Biochemist: The target is 2-amino-4-hydroxy-6-hydroxymethyldihydropteridine pyrophosphokinase from unclassified Desulfobacteraceae.

Target sequence: MTHTVYIAIGSNLGDKLSNCRKGIELLEKSGVSILACSHFYKTDPVDYADQDRFINAAVKAETDLSPLLLLKALKSIEKQAGRVETVRFGPRVLDMDIIFYDDLTMDEAGLTIPHPRMHKRGFVLTPICDIAPEFIHPVLTQTMTELLKQFDNDSPHEVSLYR

Starting nanobody, numbered sequentially: QVQLQESGGGLVQPGGSLRLSCAASGRTSNINTMSWFRQAPGKEREFVAVAFVFIGVTFYADSVQGRFTVSRDDAKNTVYLQMNSLKPEDTAVYYCAIRQSYRGRSPSTYWGQGTQVTVSS

Predicted starting complex, target first:
Amino acid sequence: MTHTVYIAIGSNLGDKLSNCRKGIELLEKSGVSILACSHFYKTDPVDYADQDRFINAAVKAETDLSPLLLLKALKSIEKQAGRVETVRFGPRVLDMDIIFYDDLTMDEAGLTIPHPRMHKRGFVLTPICDIAPEFIHPVLTQTMTELLKQFDNDSPHEVSLYR
Amino acid sequence: QVQLQESGGGLVQPGGSLRLSCAASGRTSNINTMSWFRQAPGKEREFVAVAFVFIGVTFYADSVQGRFTVSRDDAKNTVYLQMNSLKPEDTAVYYCAIRQSYRGRSPSTYWGQGTQVTVSS
């Protein structure tokens, strides 16, 4: 049985855009079919510390992997990306998080779905609105567009288009 | 067009071992995963193990972790499930499954016919 999933992707070390694209490629090769990919975005810090900025995107995909197997696949892909380029500096070369898995709610074994802080993160909400503006959060019962508006009202817009 | 053939099932005593094989033939390009599932009588089919072909990692259900090992022979397009320290609760029909990208974005899952494993005194 296939499931619709939304995955946040980011990188803040090395060739950030290339790292994100490699993660997407490895997802596809793992049997996670990419249906849509957002634009890439960057965080605008107060002091313009470009080396600390994340490049962020989101993908809509289909998979028959269970939530826990999907998480394990994502973590393995992260390690492979980090191992090649940043073994000494840790695993921040590539981050991938499950944001939604169908309309499932769960909180077990180190995995919470929907992601518990996605609605407080412009770098998640902004790219998700590219690909699923009308998707309704299964717990908050609001669309991605509505959540982004609430985020923008509470916090200055910190995210800008990268590509 | 991929065809799957399982083998290696049978009757075994508790604590014993079996090795299952699943040979893929026909269209075997672009295989993403090779997996084992099982179904006990009156129960839903459940995940046992998976091998991710391209990222080269394996994962197991908690109930079999440390007892079962999945391995692959890429030259033969065959996945194996080595089952050690078998318990009566491992009794089930075991199914091989592969997920394969075919002509586009919608990968398909293909299933074998299953092989019976019975763990009994």

Structural biologist: Every structure and binding effect here is predicted, not measured.

Biochemist: Does V57T tend to improve or spoil binding?

Structural biologist: It tends to spoil it, in the prediction. The binder's Val57, in CDR2, packs against Ser76 on a target helix. Threonine is similar in shape but more polar, which may suit that contact less; the mutant has no reliable pose.

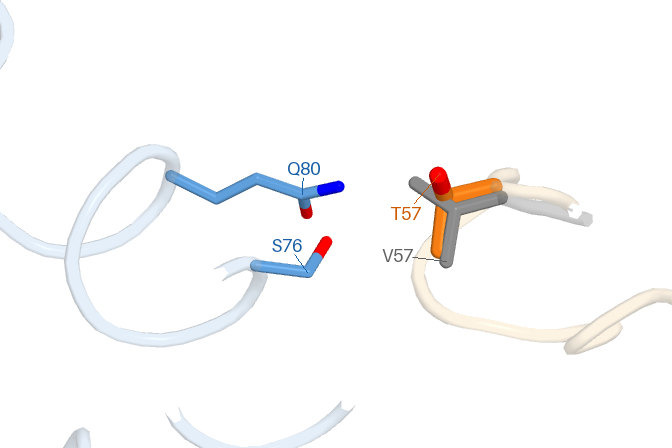
V57T near target Ser76 and Gln80, with the old side chain gray, the new one orange and target residues blue. Dashes in these pictures mark polar contacts in a single prediction; the text goes by what most predictions agree on, which may be fewer bonds.

Biochemist: Which direction does binding move with I55V?

Structural biologist: Downward, as modelled. Ile55 in CDR2 rests against target Leu26 and Ile77, and its backbone hydrogen-bonds to Gln80. Valine, a carbon shorter, may underfill this hydrophobic patch, though the mutant cannot be placed confidently.

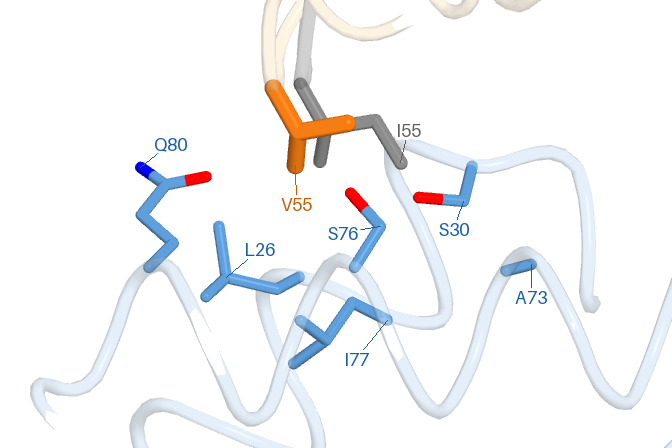
I55V with target Leu26, Ile77 and Gln80.

Biochemist: Should T109P be considered a gain-of-binding mutant?

Structural biologist: No, it is predicted to lose binding. Thr109 in CDR3 hydrogen-bonds to Asp64 in a target loop. Proline has no donor to offer, which may explain why no convincing complex emerges.

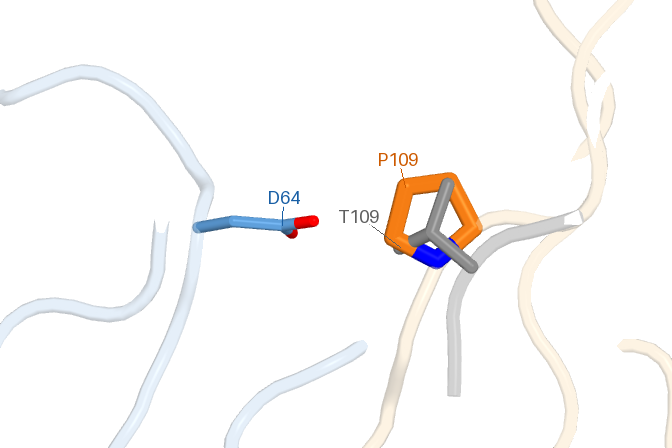
T109P beside target Asp64.

Biochemist: Would ordering Q100K give me a better binder?

Structural biologist: Yes, a far better one by prediction, and it becomes the best design so far. Neither glutamine nor lysine at this CDR3 position touches the target consistently. However, neighboring Ser101 gains a hydrogen bond to the target's Glu28 backbone and contacts with Gly31 and Val32, suggesting an indirect effect on the loop.

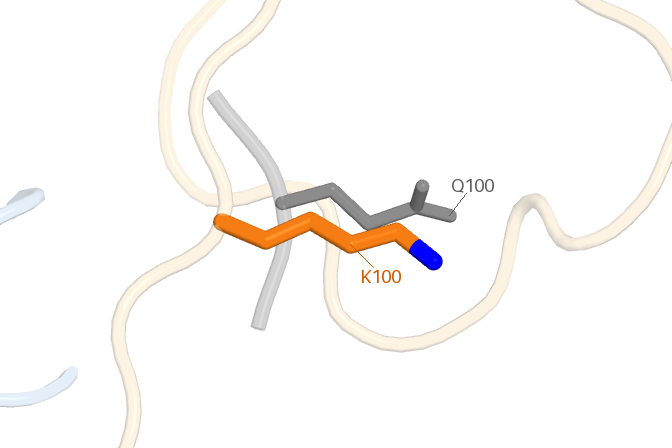
Q100K, with no target residue close enough to draw.

Biochemist: How does R103N affect recognition of the target?

Structural biologist: Predicted recognition suffers badly. Arg103 in CDR3 forms a salt bridge with target Glu28, whereas the shorter, neutral asparagine makes no lasting contact. Binder Pro107 picks up target Gly31, but Ser101 loses its new contacts, so the bridge may help position the loop.

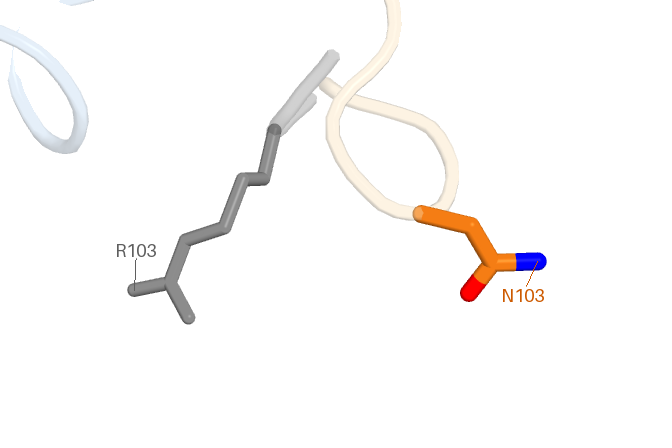
R103N, with the old binder laid onto the new pose and no target residue close enough to draw.

Biochemist: What is your best estimate for T109D: does it strengthen, weaken or preserve binding?

Structural biologist: It weakens it greatly, by this estimate, leaving no trustworthy pose. Aspartate replaces Thr109's hydrogen-bonding hydroxyl with a negative charge, which probably repels target Asp64.

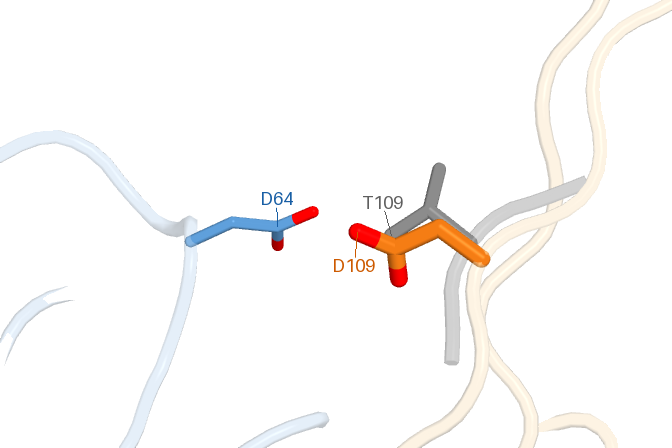
T109D laid onto the earlier design's pose, beside target Asp64.

Biochemist: Does F54Y/Y102Q/G104V tend to improve or spoil binding?

Structural biologist: It is predicted to spoil it severely. In CDR2, Tyr54 keeps phenylalanine's contact with target Lys29. In CDR3, the backbones of Tyr102 and Gly104 lose their hydrogen bonds to Ser33 and Ile34 on a target strand. Ser101's contacts go too, although Arg99 gains a bond to target Gly31. I suspect the CDR3 changes, but no mutation is isolated.

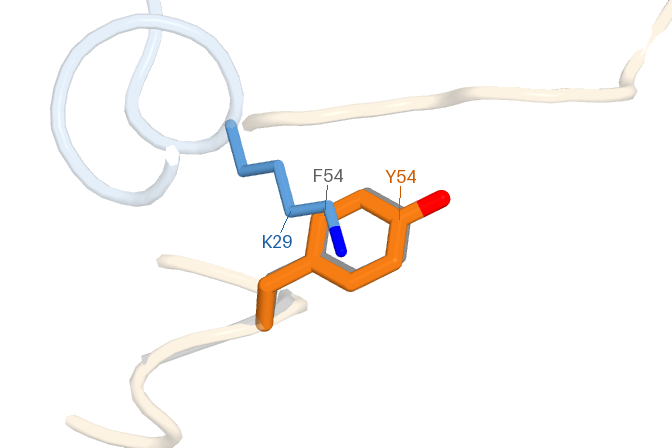
F54Y beside target Lys29.

Biochemist: Which way does binding move with R99N?

Structural biologist: Upward in the model, making this the best design so far. Arg99 in CDR3 lies against target Gly31 and forms a salt bridge with Asp64. Asparagine keeps just a hydrogen bond to Asp64, and binder Ser101 loses contact with Val32. The contacts don't explain the gain.

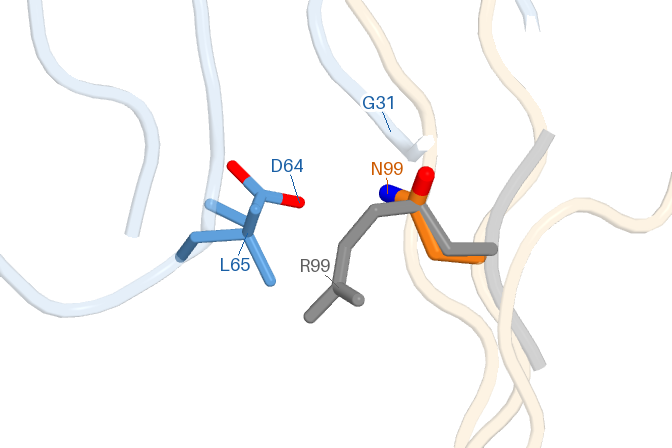
R99N with target Gly31, Asp64 and Leu65.

Biochemist: Is S101L a gain-of-binding mutant?

Structural biologist: No, the computed loss is large. Ser101 in CDR3 hydrogen-bonds to the target's Glu28 backbone and nestles against Gly31 and Ser33. Leucine lacks the hydroxyl and is probably too bulky; its pose remains unresolved.

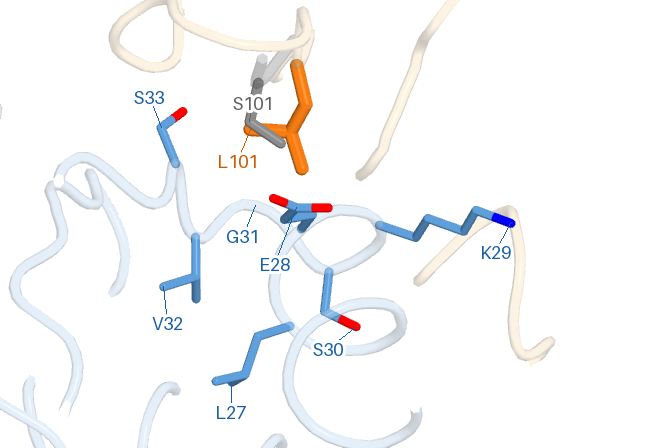
S101L laid onto the earlier design's pose, near target Glu28, Gly31 and Ser33.

Biochemist: Would N32R/P107L/T109P give me a better binder than I have now?

Structural biologist: No, a much worse one is expected, without a dependable pose. Asn32 in CDR1 hydrogen-bonds to the target's Lys29 backbone, Pro107 in CDR3 touches target Thr2, Glu62 and Thr63, and Thr109 bonds to Asp64. All three are replaced together, so blame can't be divided, though T109P was already unfavorable alone.

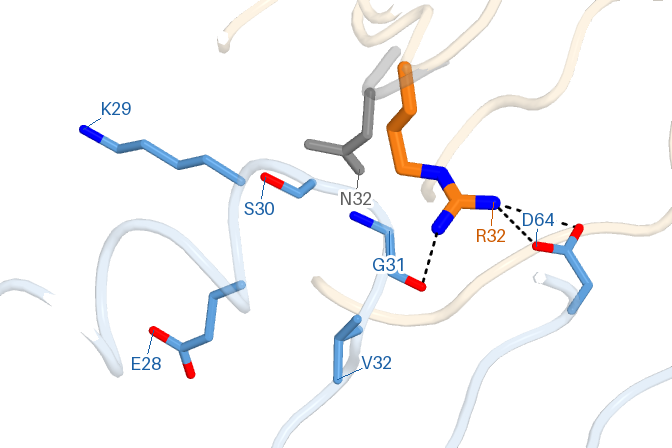
N32R near target Lys29, Ser30 and Gly31.

Biochemist: What does F54W do to recognition?

Structural biologist: Recognition suffers in the model. Phe54 lies against target Leu26 and Lys29, while tryptophan retains only Lys29. Binder Asn32 also loses its bond to that lysine's backbone, so the larger ring may fit awkwardly.

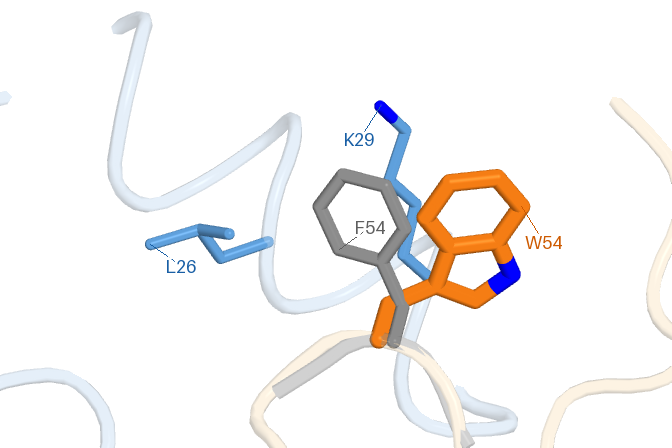
F54W with target Leu26 and Lys29.

Biochemist: Would you estimate that T33I strengthens, weakens or preserves binding?

Structural biologist: It strengthens it, by this estimate, and is now the best design so far. Thr33 in CDR1 only grazes target Ser30. Isoleucine packs against Ser30, Gly31 and Leu65, plausibly filling a gap with nonpolar surface. Binder Ser101 also gains a hydrogen bond to the Gly31 backbone.

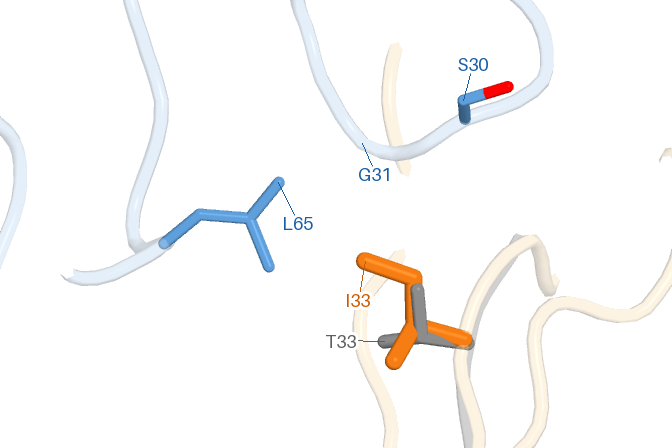
T33I with target Ser30, Gly31 and Leu65.

Biochemist: Is F59L likely to improve or spoil binding?

Structural biologist: It spoils predicted binding considerably. Both Phe59, in CDR2, and leucine contact Lys72 on a target helix. A flat ring may cover lysine's hydrocarbon stretch better, but the contacts alone don't account for such a drop.

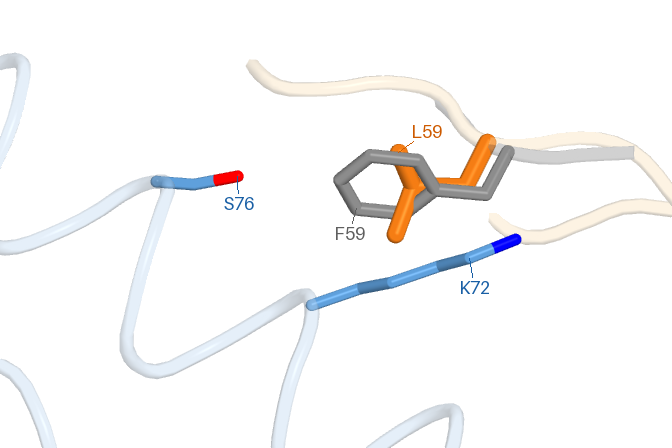
F59L with target Lys72 and Ser76.

Biochemist: Where does binding go with I55L?

Structural biologist: Nowhere; the prediction stays about flat, so Ile55 remains. Leucine keeps the contact with target Ile77 and the backbone bond to Gln80, while trading packing on Gln80 for Ser30. Binder Val57 slips off Ser76. Given the valine result, size seems to matter more than branching.

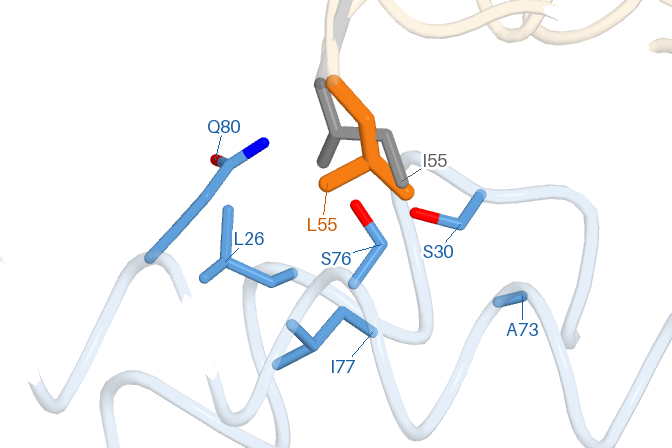
I55L with target Ser30, Ile77 and Gln80.

Biochemist: Should M34V/F54Y/N99T count as a gain-of-binding mutant?

Structural biologist: Yes, it gains predicted binding and becomes the best design so far. Position 34 in CDR1 has no stable target contact before or after. Tyr54 touches target Leu26 and Lys29, where phenylalanine in the preceding design touches only Lys29. Thr99 gives up asparagine's bond to Asp64, which therefore looks dispensable. No single mutation can take the credit.

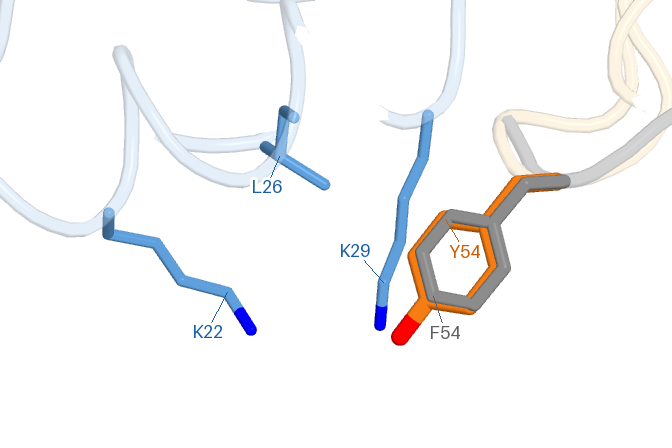
F54Y with target Lys22, Leu26 and Lys29.

Biochemist: Would ordering F59Y/Y102K/T109R get me a better binder?

Structural biologist: No, a far worse one, as computed. Tyr59 adds a hydrogen bond to the target's Lys72 backbone, Arg109 replaces threonine's bond to Asp64 with a salt bridge, and Thr99 also bonds to Asp64. But Lys102 loses tyrosine's backbone bonds to target Ser33 and Ile34, Ser101 loses its bond to Gly31, and Pro107 shifts from Thr2 to Ser33. Disturbed strand pairing may outweigh the additions, though the mutations aren't separated.

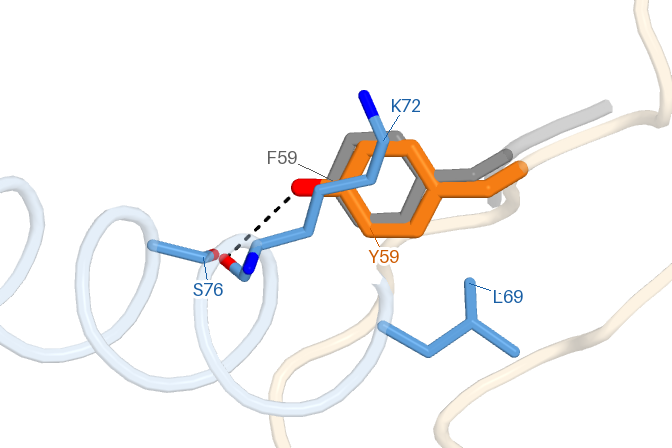
F59Y with target Leu69, Lys72 and Ser76.

Biochemist: How does V50F affect recognition?

Structural biologist: Modelled recognition suffers sharply. Val50 in CDR2 just brushes target Leu69. Phenylalanine reaches both Leu65 and Leu69, but binder Val57 loses contact with Ser76. The ring may wedge the surfaces apart.

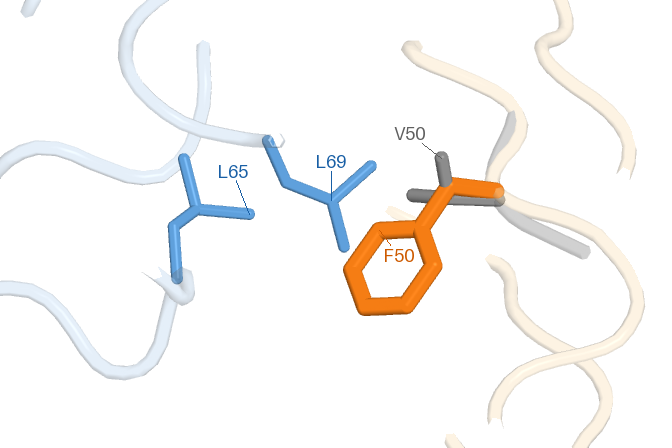
V50F with target Leu65 and Leu69.

Biochemist: Which design is best overall, and what does this target want?

Structural biologist: The best carries T33I/M34V/F54Y/R99T/Q100K, with a confidently modelled interface and far better predicted binding than the start.

Its sequence: QVQLQESGGGLVQPGGSLRLSCAASGRTSNINIVSWFRQAPGKEREFVAVAFVYIGVTFYADSVQGRFTVSRDDAKNTVYLQMNSLKPEDTAVYYCAITKSYRGRSPSTYWGQGTQVTVSS

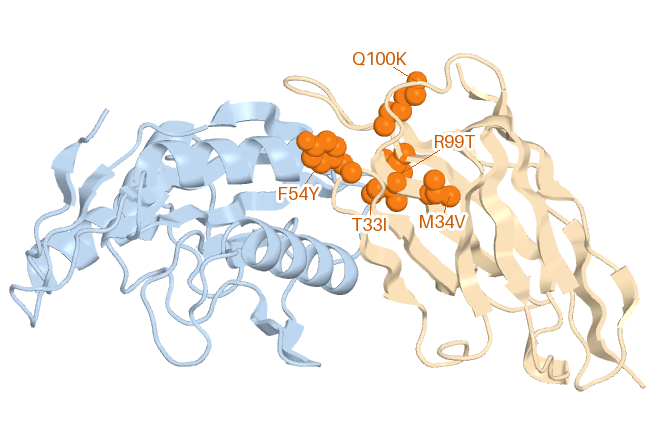
The final complex, with the target pale blue, the binder pale orange and side chains that differ from the start as orange spheres.

Structural biologist: The predictions favor well-fitted, largely nonpolar side chains against the target's helices and adjoining loops. Binder Ile33 and Phe52 cover Ser30 and Leu65, framework Phe47 meets Leu69, Val57 meets Ser76, and Phe59 meets Lys72. Position 54 suits tyrosine or phenylalanine against Lys29, whose backbone bonds to binder Asn32, and position 55 suits isoleucine or leucine against Ile77.

In CDR3, they favor a small polar Ser101, positively charged Arg103 opposite target Glu28, and Thr109's hydroxyl at Asp64. Keep Tyr102 and Gly104, whose backbones pair with the target strand at Ser33 and Ile34, and Lys100, which seems to help indirectly.

They disfavor extra bulk at binder positions 50 and 101, tryptophan at 54, valine at 55, threonine at 57, leucine at 59, asparagine at 103, and proline or aspartate at 109.